A binder for this site had to meet a mostly helical surface on which hydrocarbon side chains lie among glutamates, serines and a lysine. The chemical problem was to cover the nonpolar parts without stripping water from polar groups and leaving them unpartnered. The target was a bacterial phage tail assembly protein, and the binder an antibody Fv. All structures and binding effects here were computed, and only experiments could confirm them.

Target sequence: MEPIVITLKHPIEIGDEKVEKLTIKRRATAKDLRCMDQEKGEIAKSAALLARLAEVPVSWVDQMDAADFTVAAEVVGSFLS

Starting antibody: VH: EVKLLESGPGLVQPSQTLSLTCTVSGFFLFLSSVSWVRQPPGKGLEWIAAIQAFGEKKYNSALKSRLSINRDTSKSQVFLKMNSLQTEDTAIYFCTRLNRVGETMYWGPGTMVTVSS VL: DIQMTQSPPSLSASLGDKVTITCQASQDIGKQLAWYQQKPGKAPRQLIRYGSLLNLGTPSRFSGSGSGRDFSFSISNVASEDIASYYCLQLYSGYTFGAGTKLEIK

Modelled complex:
Amino acid sequence: MEPIVITLKHPIEIGDEKVEKLTIKRRATAKDLRCMDQEKGEIAKSAALLARLAEVPVSWVDQMDAADFTVAAEVVGSFLS
Amino acid sequence: EVKLLESGPGLVQPSQTLSLTCTVSGFFLFLSSVSWVRQPPGKGLEWIAAIQAFGEKKYNSALKSRLSINRDTSKSQVFLKMNSLQTEDTAIYFCTRLNRVGETMYWGPGTMVTVSS
Amino acid sequence: DIQMTQSPPSLSASLGDKVTITCQASQDIGKQLAWYQQKPGKAPRQLIRYGSLLNLGTPSRFSGSGSGRDFSFSISNVASEDIASYYCLQLYSGYTFGAGTKLEIK
């Protein structure tokens, strides 16, 4: 599967680094879905899944502008179809 | 297979409230953007409302005061209400879903709504 | 709301012509623009996504270009099956269709 690049409208700052994109590197597995079930609420579940598939810490996802997070979650949701 | 199916009243009278339901399958509604788009006979396409991931709602600003979009993810349904109907609201109403991978839009077959005395 | 200004509202072409339709966004939308074809009585069909990428099954005589605010859609070698209305759609925020362009073959 080819990576899917999500360009952030509002880059996030991690230390000295400016993160301008997230890259979805793989399709979700049943394990990914089970791990997200440890979270309460749809937003927390989506954040956990996005972090796993982009291979970034959840703390990076937590810093995303809400609009960028919504788009990214919908990208992830499209893979689950 | 992604499927969307609109259902509605067909004929309604002016000043009444329109209630439409879109029943969906083949994708996760809570992580998806679903929109309503209408087309009056012989006229162009008009996006009217969306409900996005996490239930965030967006409305066409010209219609916003009359619109309400909601969903029930457990029933795989999206609902549209439009108050104070007028004859100009006569249109085919489509339910659509945006697939962000490839930005493909999926369409239901549409349901005709006629606003007439 | 992002406004989409589509031009022209109608055009008439001969078979084999090249035609061009434009859309202008009221703000920078990157490349988040699609082009749709709608034949009478049918649901719209997406031909082009992301400003310029042809969907599967879209003939290569269709093309799109542009980014930011200014976008173009072209049909090379216009054929009789291309009689339709064409719409741009911005997908950046709140989804807005252009007013449409009706293509006729003379």

Residues are numbered sequentially along each chain, not by an antibody convention. Binder residues carry the label VH or VL, and unlabelled residues belong to the target. At the start, the three VH loops made nearly all the contacts, while VL Y92 reached K9. Each variant was built from the best design so far, the working design, and compared with it.

## Variant 1: VH Q52R

VH Q52, in CDR-H2, only grazed T70 and E74. Bearing the Q52R substitution, the binder was predicted to bind the target more strongly. The arginine lay against T70 and formed a salt bridge with E74, probably supplying a charge partner that neutral glutamine could not. VH L31 also gained contact with S46 and A73, although VL Y92 lost K9. The mutation was kept.

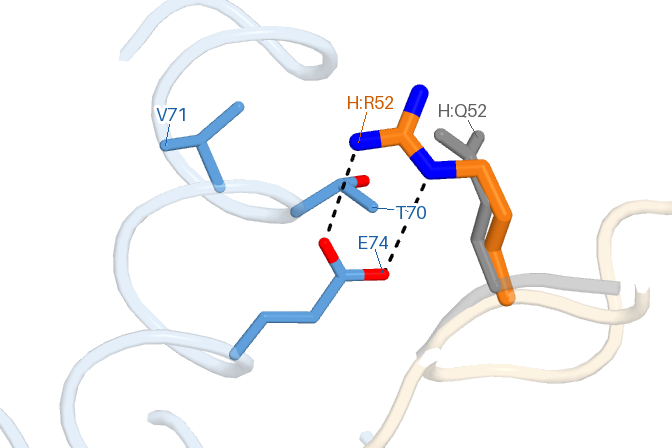
VH Q52R near T70, V71 and E74, with the old side chain gray, the new one orange and target residues blue. Each close-up shows one of several predicted models, with close polar atoms joined by dashes; some don't hold up in repeat predictions, and the text doesn't count them.

## Variant 2: VH F54L

VH F54, also in CDR-H2, rested against I43, S46, F69, T70 and A73. Carrying F54L, the modelled complex appeared far more stable than the working design. Leucine touched a smaller patch, F69 and T70, while VH F30 gained K45 and VH R71 lost a salt bridge to E42. A smaller, branched side chain may have fitted this largely nonpolar spot more comfortably than a rigid ring. The mutation was carried forward.

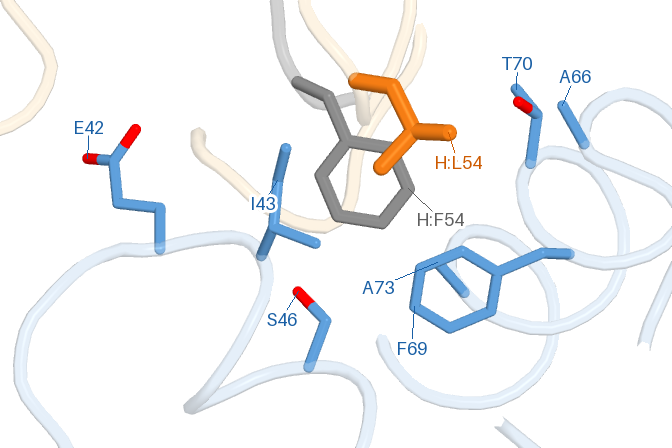
VH F54L with I43, S46, F69, T70 and A73.

## Variant 3: VH V101L

VH V101, in CDR-H3, touched I4, S78 and F79. Set against the working design for predicted binding, V101L left a large advantage to the working design. Leucine traded those partners for V75, and neighboring VH R100 lost both its contact with V75 and its backbone hydrogen bond to S78. In this background, the longer side chain seemed to unsettle the loop. Valine stayed.

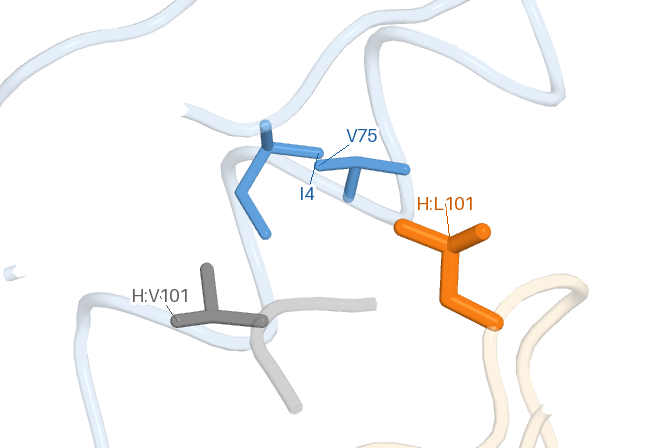
VH V101L near I4 and V75, with the old binder laid onto the new pose.

## Variant 4: VH G26S+R52P

VH G26, in CDR-H1, brushed S81, while VH R52 lay against T70 and paired with E74. The short version for G26S+R52P: likely much worse binding. The variant could not be placed reliably on the target. Proline removes the charge and restricts the backbone, a plausible cause, but replacing a flexible glycine could also have mattered. Neither mutation was kept.

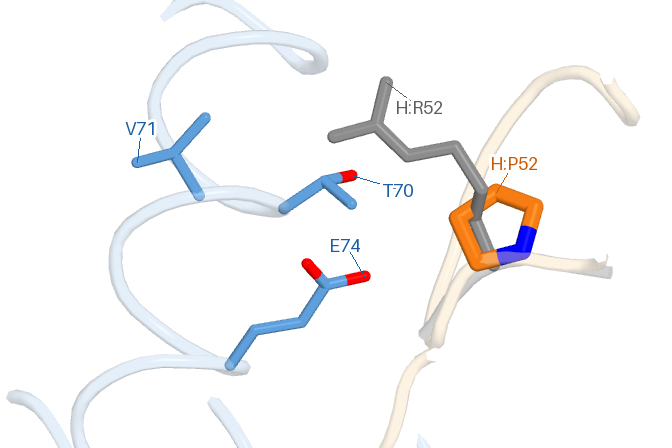
VH R52P with T70, V71 and E74.

## Variant 5: VH L31Q+A53E

VH L31 covered S46, A73 and G77, and VH A53 sat against E74, hydrogen-bonding to it through the backbone. Bearing L31Q+A53E, the binder was predicted to bind far less strongly. Its position on the target was too uncertain to give contacts. Glutamine made a hydrophobic position polar and glutamate put a like charge near E74, so either could have been responsible. The pair was dropped.

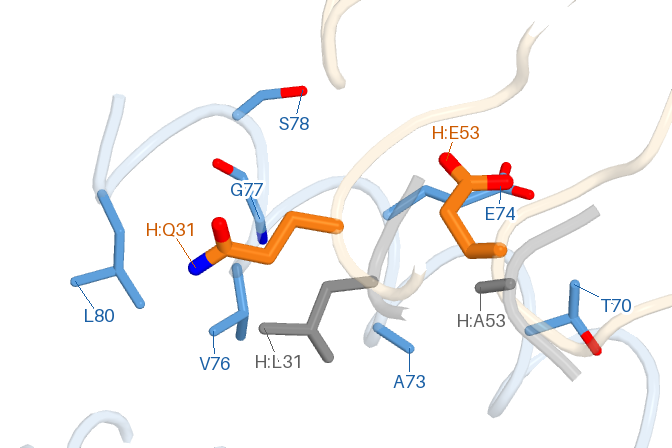
VH L31Q+A53E near A73, E74 and G77, with the variant laid onto the earlier design's pose.

## Variant 6: VH S33L+V101L

VH S33, in CDR-H1, touched E74, and VH V101 met I4, S78 and F79. Carrying S33L+V101L, the computed complex appeared more stable than the working design. Each leucine kept the partners of the residue it replaced.

This variant differed from variant 3 only by S33L, so that mutation made the difference between them. Perhaps the extra bulk beside E74 steadied the interface enough to accommodate VH L101, although the contacts did not show how. S33L was never tried with valine at VH 101, leaving it unclear whether V101L added anything. Both mutations entered the working design.

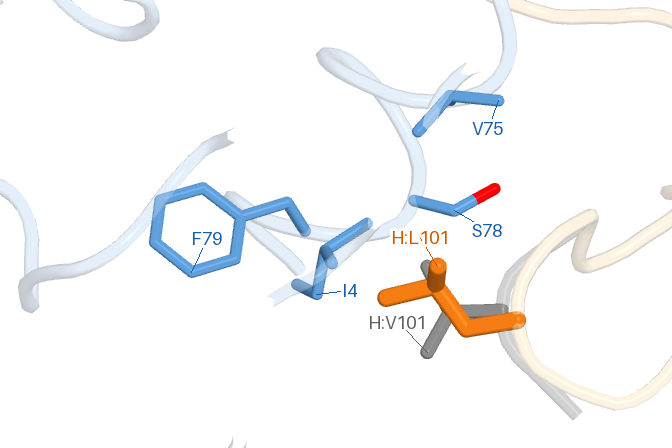
VH V101L with I4, V75, S78 and F79.

## Variant 7: VH F30N+E56T

VH F30, in CDR-H1, spread across E42, K45 and S46, whereas VH E56 had no lasting target contact. In predicted binding, F30N+E56T versus the working design went heavily to the working design. Asparagine retained only E42, and threonine just reached T70. VH L31 lost A73, and framework residue VH T73 lost E42. The missing ring was a likely contributor, but this comparison could not separate the mutations. Both were discarded.

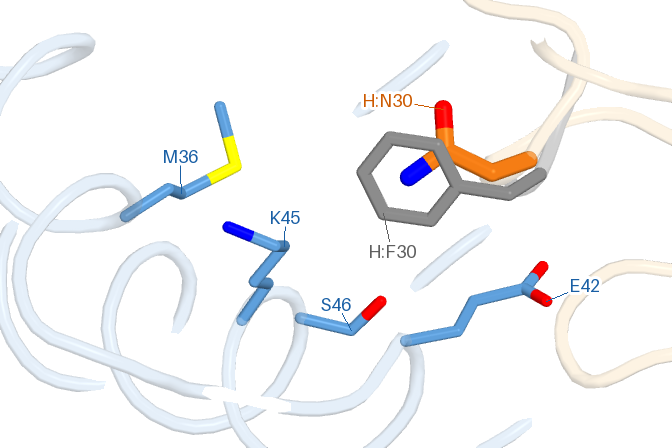
VH F30N with M36, E42, K45 and S46.

## Variant 8: VH M105L

VH M105, in CDR-H3, made no steady contact with the target. The short version for M105L: likely no change in binding. Leucine also stayed clear of the target, and exchanging similar hydrophobic residues outside the interface presumably disturbed little. Methionine was retained.

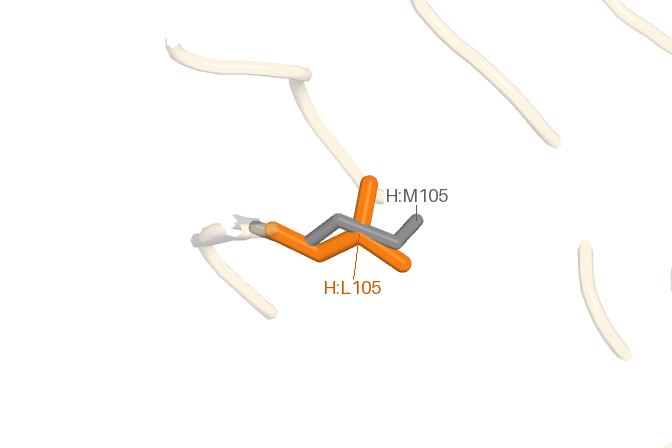
VH M105L, with no target residue close enough to draw.

## Variant 9: VH F30N

Here the VH F30 ring, which covered E42, K45 and S46, was replaced on its own. Bearing F30N, the binder was expected to bind less strongly. Asparagine hydrogen-bonded to E42 but gave up K45 and S46, and VH T73 again slipped away from E42. An exposed hydrogen bond competes with water and probably could not repay the lost surface. The larger drop in variant 7 suggested that E56T had added a cost there. Phenylalanine stayed.

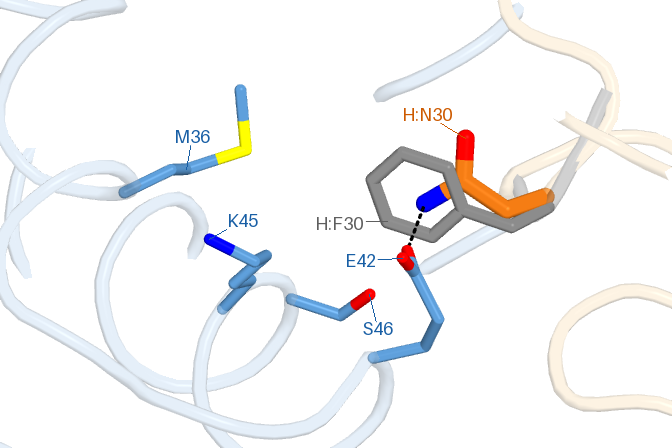
VH F30N beside E42, K45 and S46.

## Variant 10: VH L33S+R52N

VH L33 rested against E74, and VH R52 bridged to the same glutamate while touching T70. Carrying L33S+R52N, the modelled complex appeared far less stable than the working design. Serine hardly reached E74, and asparagine kept T70 without the salt bridge. Both changes withdrew support from E74, a likely explanation, though their shares were unknown. The variant was set aside.

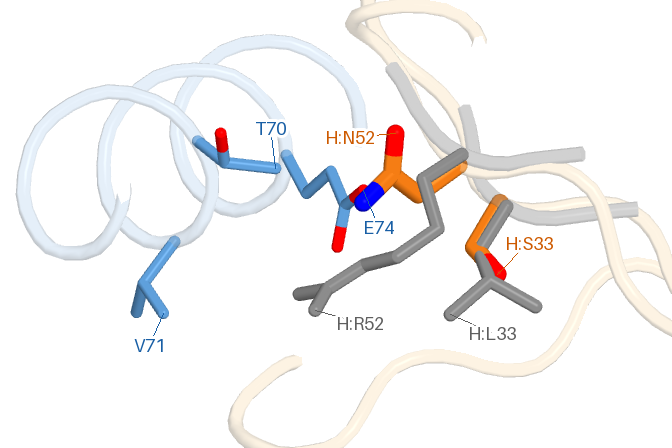
VH L33S+R52N with T70, V71 and E74.

## Variant 11: VH R52D

This mutation reversed the charge of VH R52, the partner of T70 and E74. For predicted binding, R52D against the working design meant a wide advantage to the working design. Aspartate still touched T70 but placed its negative charge close to E74. VH R100 also lost close contact with E74 and V75, along with its backbone hydrogen bond to S78. Repulsion probably disturbed the interface beyond the mutated position. Arginine was retained.

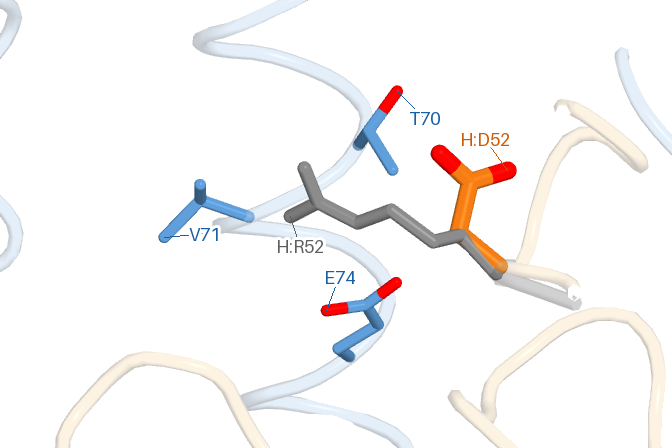
VH R52D with T70, V71 and E74.

## Variant 12: VH K57P

VH K57, in CDR-H2, had no persistent partner on the target. The short version for K57P: binding likely about the same. Proline found no partner either, and the backbone apparently tolerated its constraint here. With no predicted gain, the mutation was not adopted.

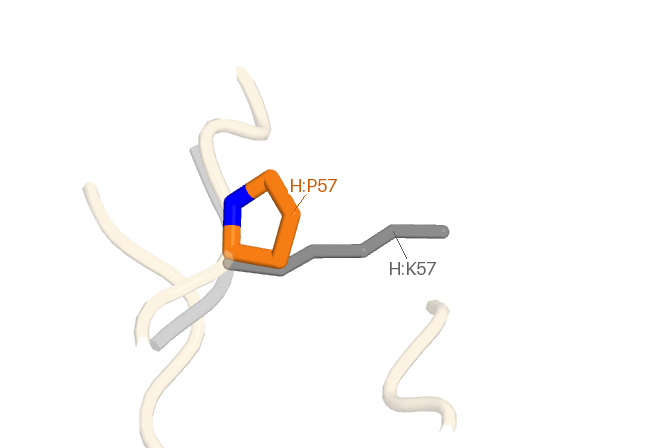
VH K57P, with no target residue near enough to show.

## Variant 13: VH R52H

Histidine took the place of VH R52, which lay along T70 and formed an ion pair with E74. Bearing R52H, the binder was predicted to bind much less strongly. Histidine kept T70 and hydrogen-bonded to E74, but it is shorter than arginine and mostly uncharged at neutral pH. Together with the glutamine, asparagine and aspartate results, this suggested that the position needed reach and positive charge, and that polarity alone fell short. Arginine stayed.

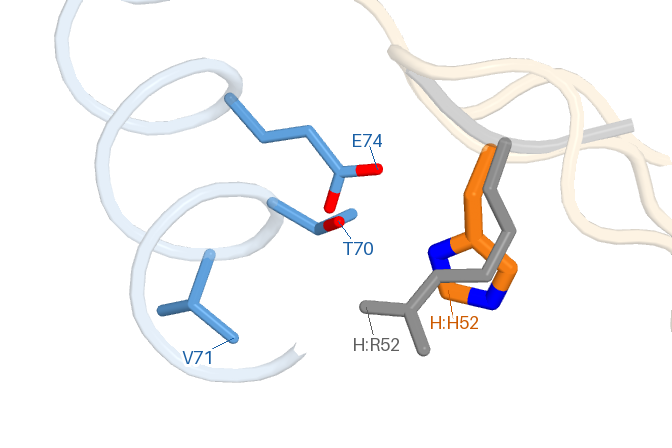
VH R52H with T70, V71 and E74.

## Variant 14: VH N99L

VH N99, in CDR-H3, hydrogen-bonded to S78. Carrying N99L, the computed complex appeared much less stable than the working design. Leucine still touched S78, but its side chain cannot form hydrogen bonds. Although similar in size to asparagine, it probably covered the serine without replacing its polar partner. The mutation was rejected.

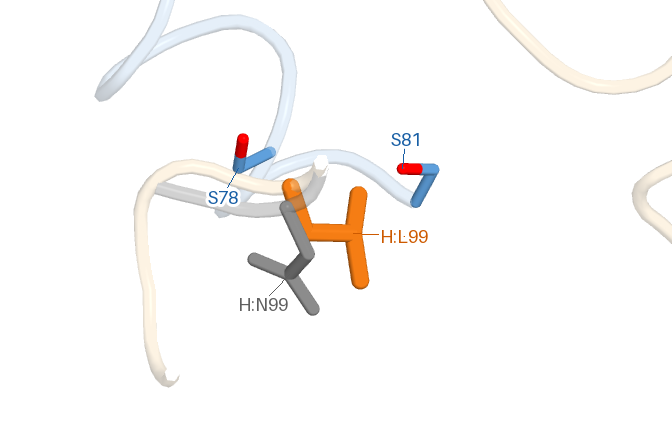
VH N99L with S78 and S81.

## Variant 15: VH L54Y

In the working design, VH L54 now nestled against I43 and F69. L54Y versus the working design gave a large predicted binding advantage to the working design. Tyrosine kept those neighbors and added T70, so lost contact was not the explanation. As with phenylalanine, an aromatic ring seemed too bulky or rigid for this spot. Leucine was kept.

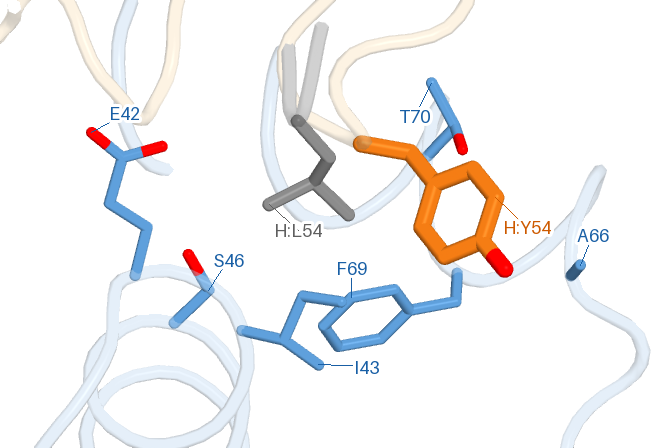
VH L54Y with I43, F69 and T70.

## Variant 16: VH F30N+VL Y95L

VH F30 covered E42, K45 and S46, while VL Y95, in CDR-L3, had no stable target contact. The short version for this pair: likely worse binding. Asparagine only skimmed E42, and VL L95 remained off the target. VH L31 lost S46, and VH T73 lost its hydrogen bond to E42. The outcome resembled F30N alone, so losing the ring could have accounted for it. Neither mutation was carried forward.

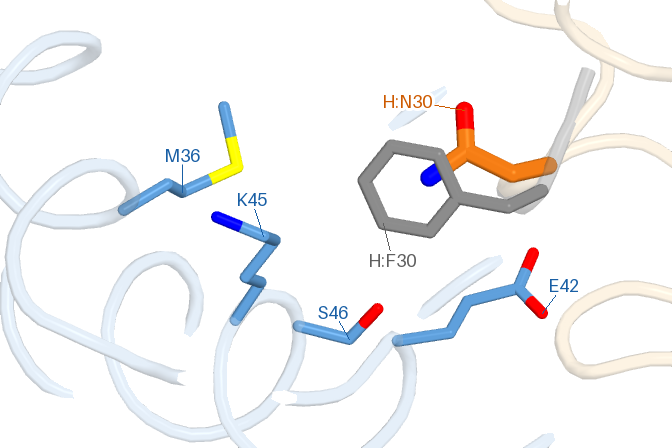
VH F30N near M36, E42, K45 and S46.

## Variant 17: VH R100N

VH R100, in CDR-H3, lay against E74 and V75, formed a salt bridge with E74 and hydrogen-bonded to S78 through its backbone. Bearing R100N, the binder was predicted to bind less strongly. Asparagine touched and hydrogen-bonded to E74, but the other interactions disappeared. Arginine probably served through both its charged tip and its long hydrocarbon stem, and it was retained.

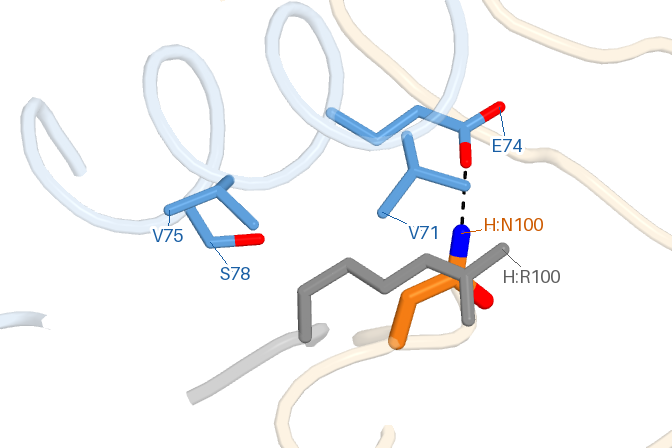
VH R100N with E74, V75 and S78.

## Variant 18: VH L101Y

VH L101 sat against I4, S78 and F79. Carrying L101Y, the modelled complex appeared less stable than the working design. Tyrosine kept I4 and S78 but lost F79. Valine, and leucine alongside VH L33, had reached this whole patch, so the flat ring probably matched its shape less well. Leucine stayed.

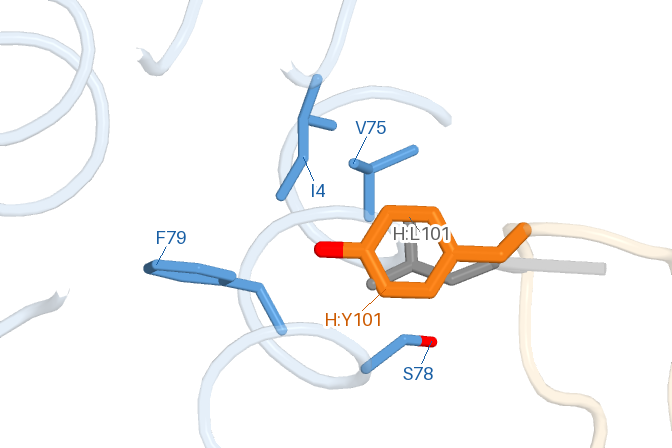
VH L101Y with I4, S78 and F79.

## The resulting design

The best design overall was variant 6, carrying VH S33L+Q52R+F54L+V101L. It was predicted to bind far better than the starting antibody, with a confidently modelled interface formed by VH.

Final antibody: VH: EVKLLESGPGLVQPSQTLSLTCTVSGFFLFLSLVSWVRQPPGKGLEWIAAIRALGEKKYNSALKSRLSINRDTSKSQVFLKMNSLQTEDTAIYFCTRLNRLGETMYWGPGTMVTVSS VL: DIQMTQSPPSLSASLGDKVTITCQASQDIGKQLAWYQQKPGKAPRQLIRYGSLLNLGTPSRFSGSGSGRDFSFSISNVASEDIASYYCLQLYSGYTFGAGTKLEIK

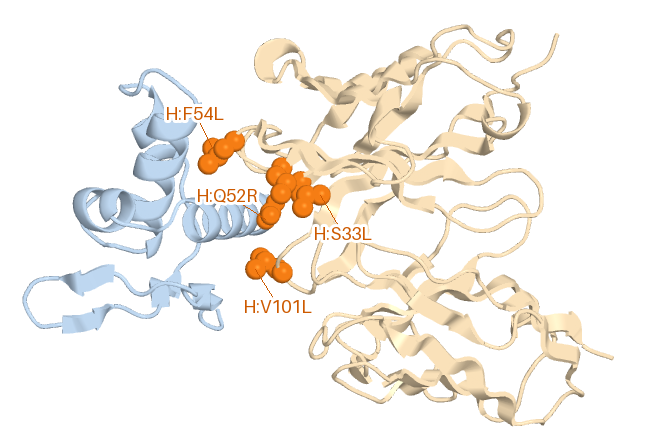
The whole final complex, with the target pale blue, the binder pale orange and side chains that differ from the start as orange spheres.

## What the target asked of a binder

The predictions favored an interface centered on E74, with arginines at VH 52 and VH 100 supplying positive charge, leucine at VH 33 alongside, and the VH A53 backbone adding a hydrogen bond. At S78 they favored a hydrogen-bonding side chain, asparagine at VH 99.

Around this polar center, they favored hydrophobic side chains matched to the local shape: leucine at VH 54 against I43 and F69, and phenylalanine at VH 30 across E42, K45 and S46. Against I4, S78 and F79, VH 101 suited an aliphatic residue, with leucine succeeding only in the presence of VH L33. VH F28, L31, T73 and R97 also made contacts but were never tested individually.

The predictions argued against neutral or acidic replacements for the arginines facing E74, aromatic rings at VH 54 or VH 101, leucine at VH 99, and exchanging the VH F30 ring for a small polar group.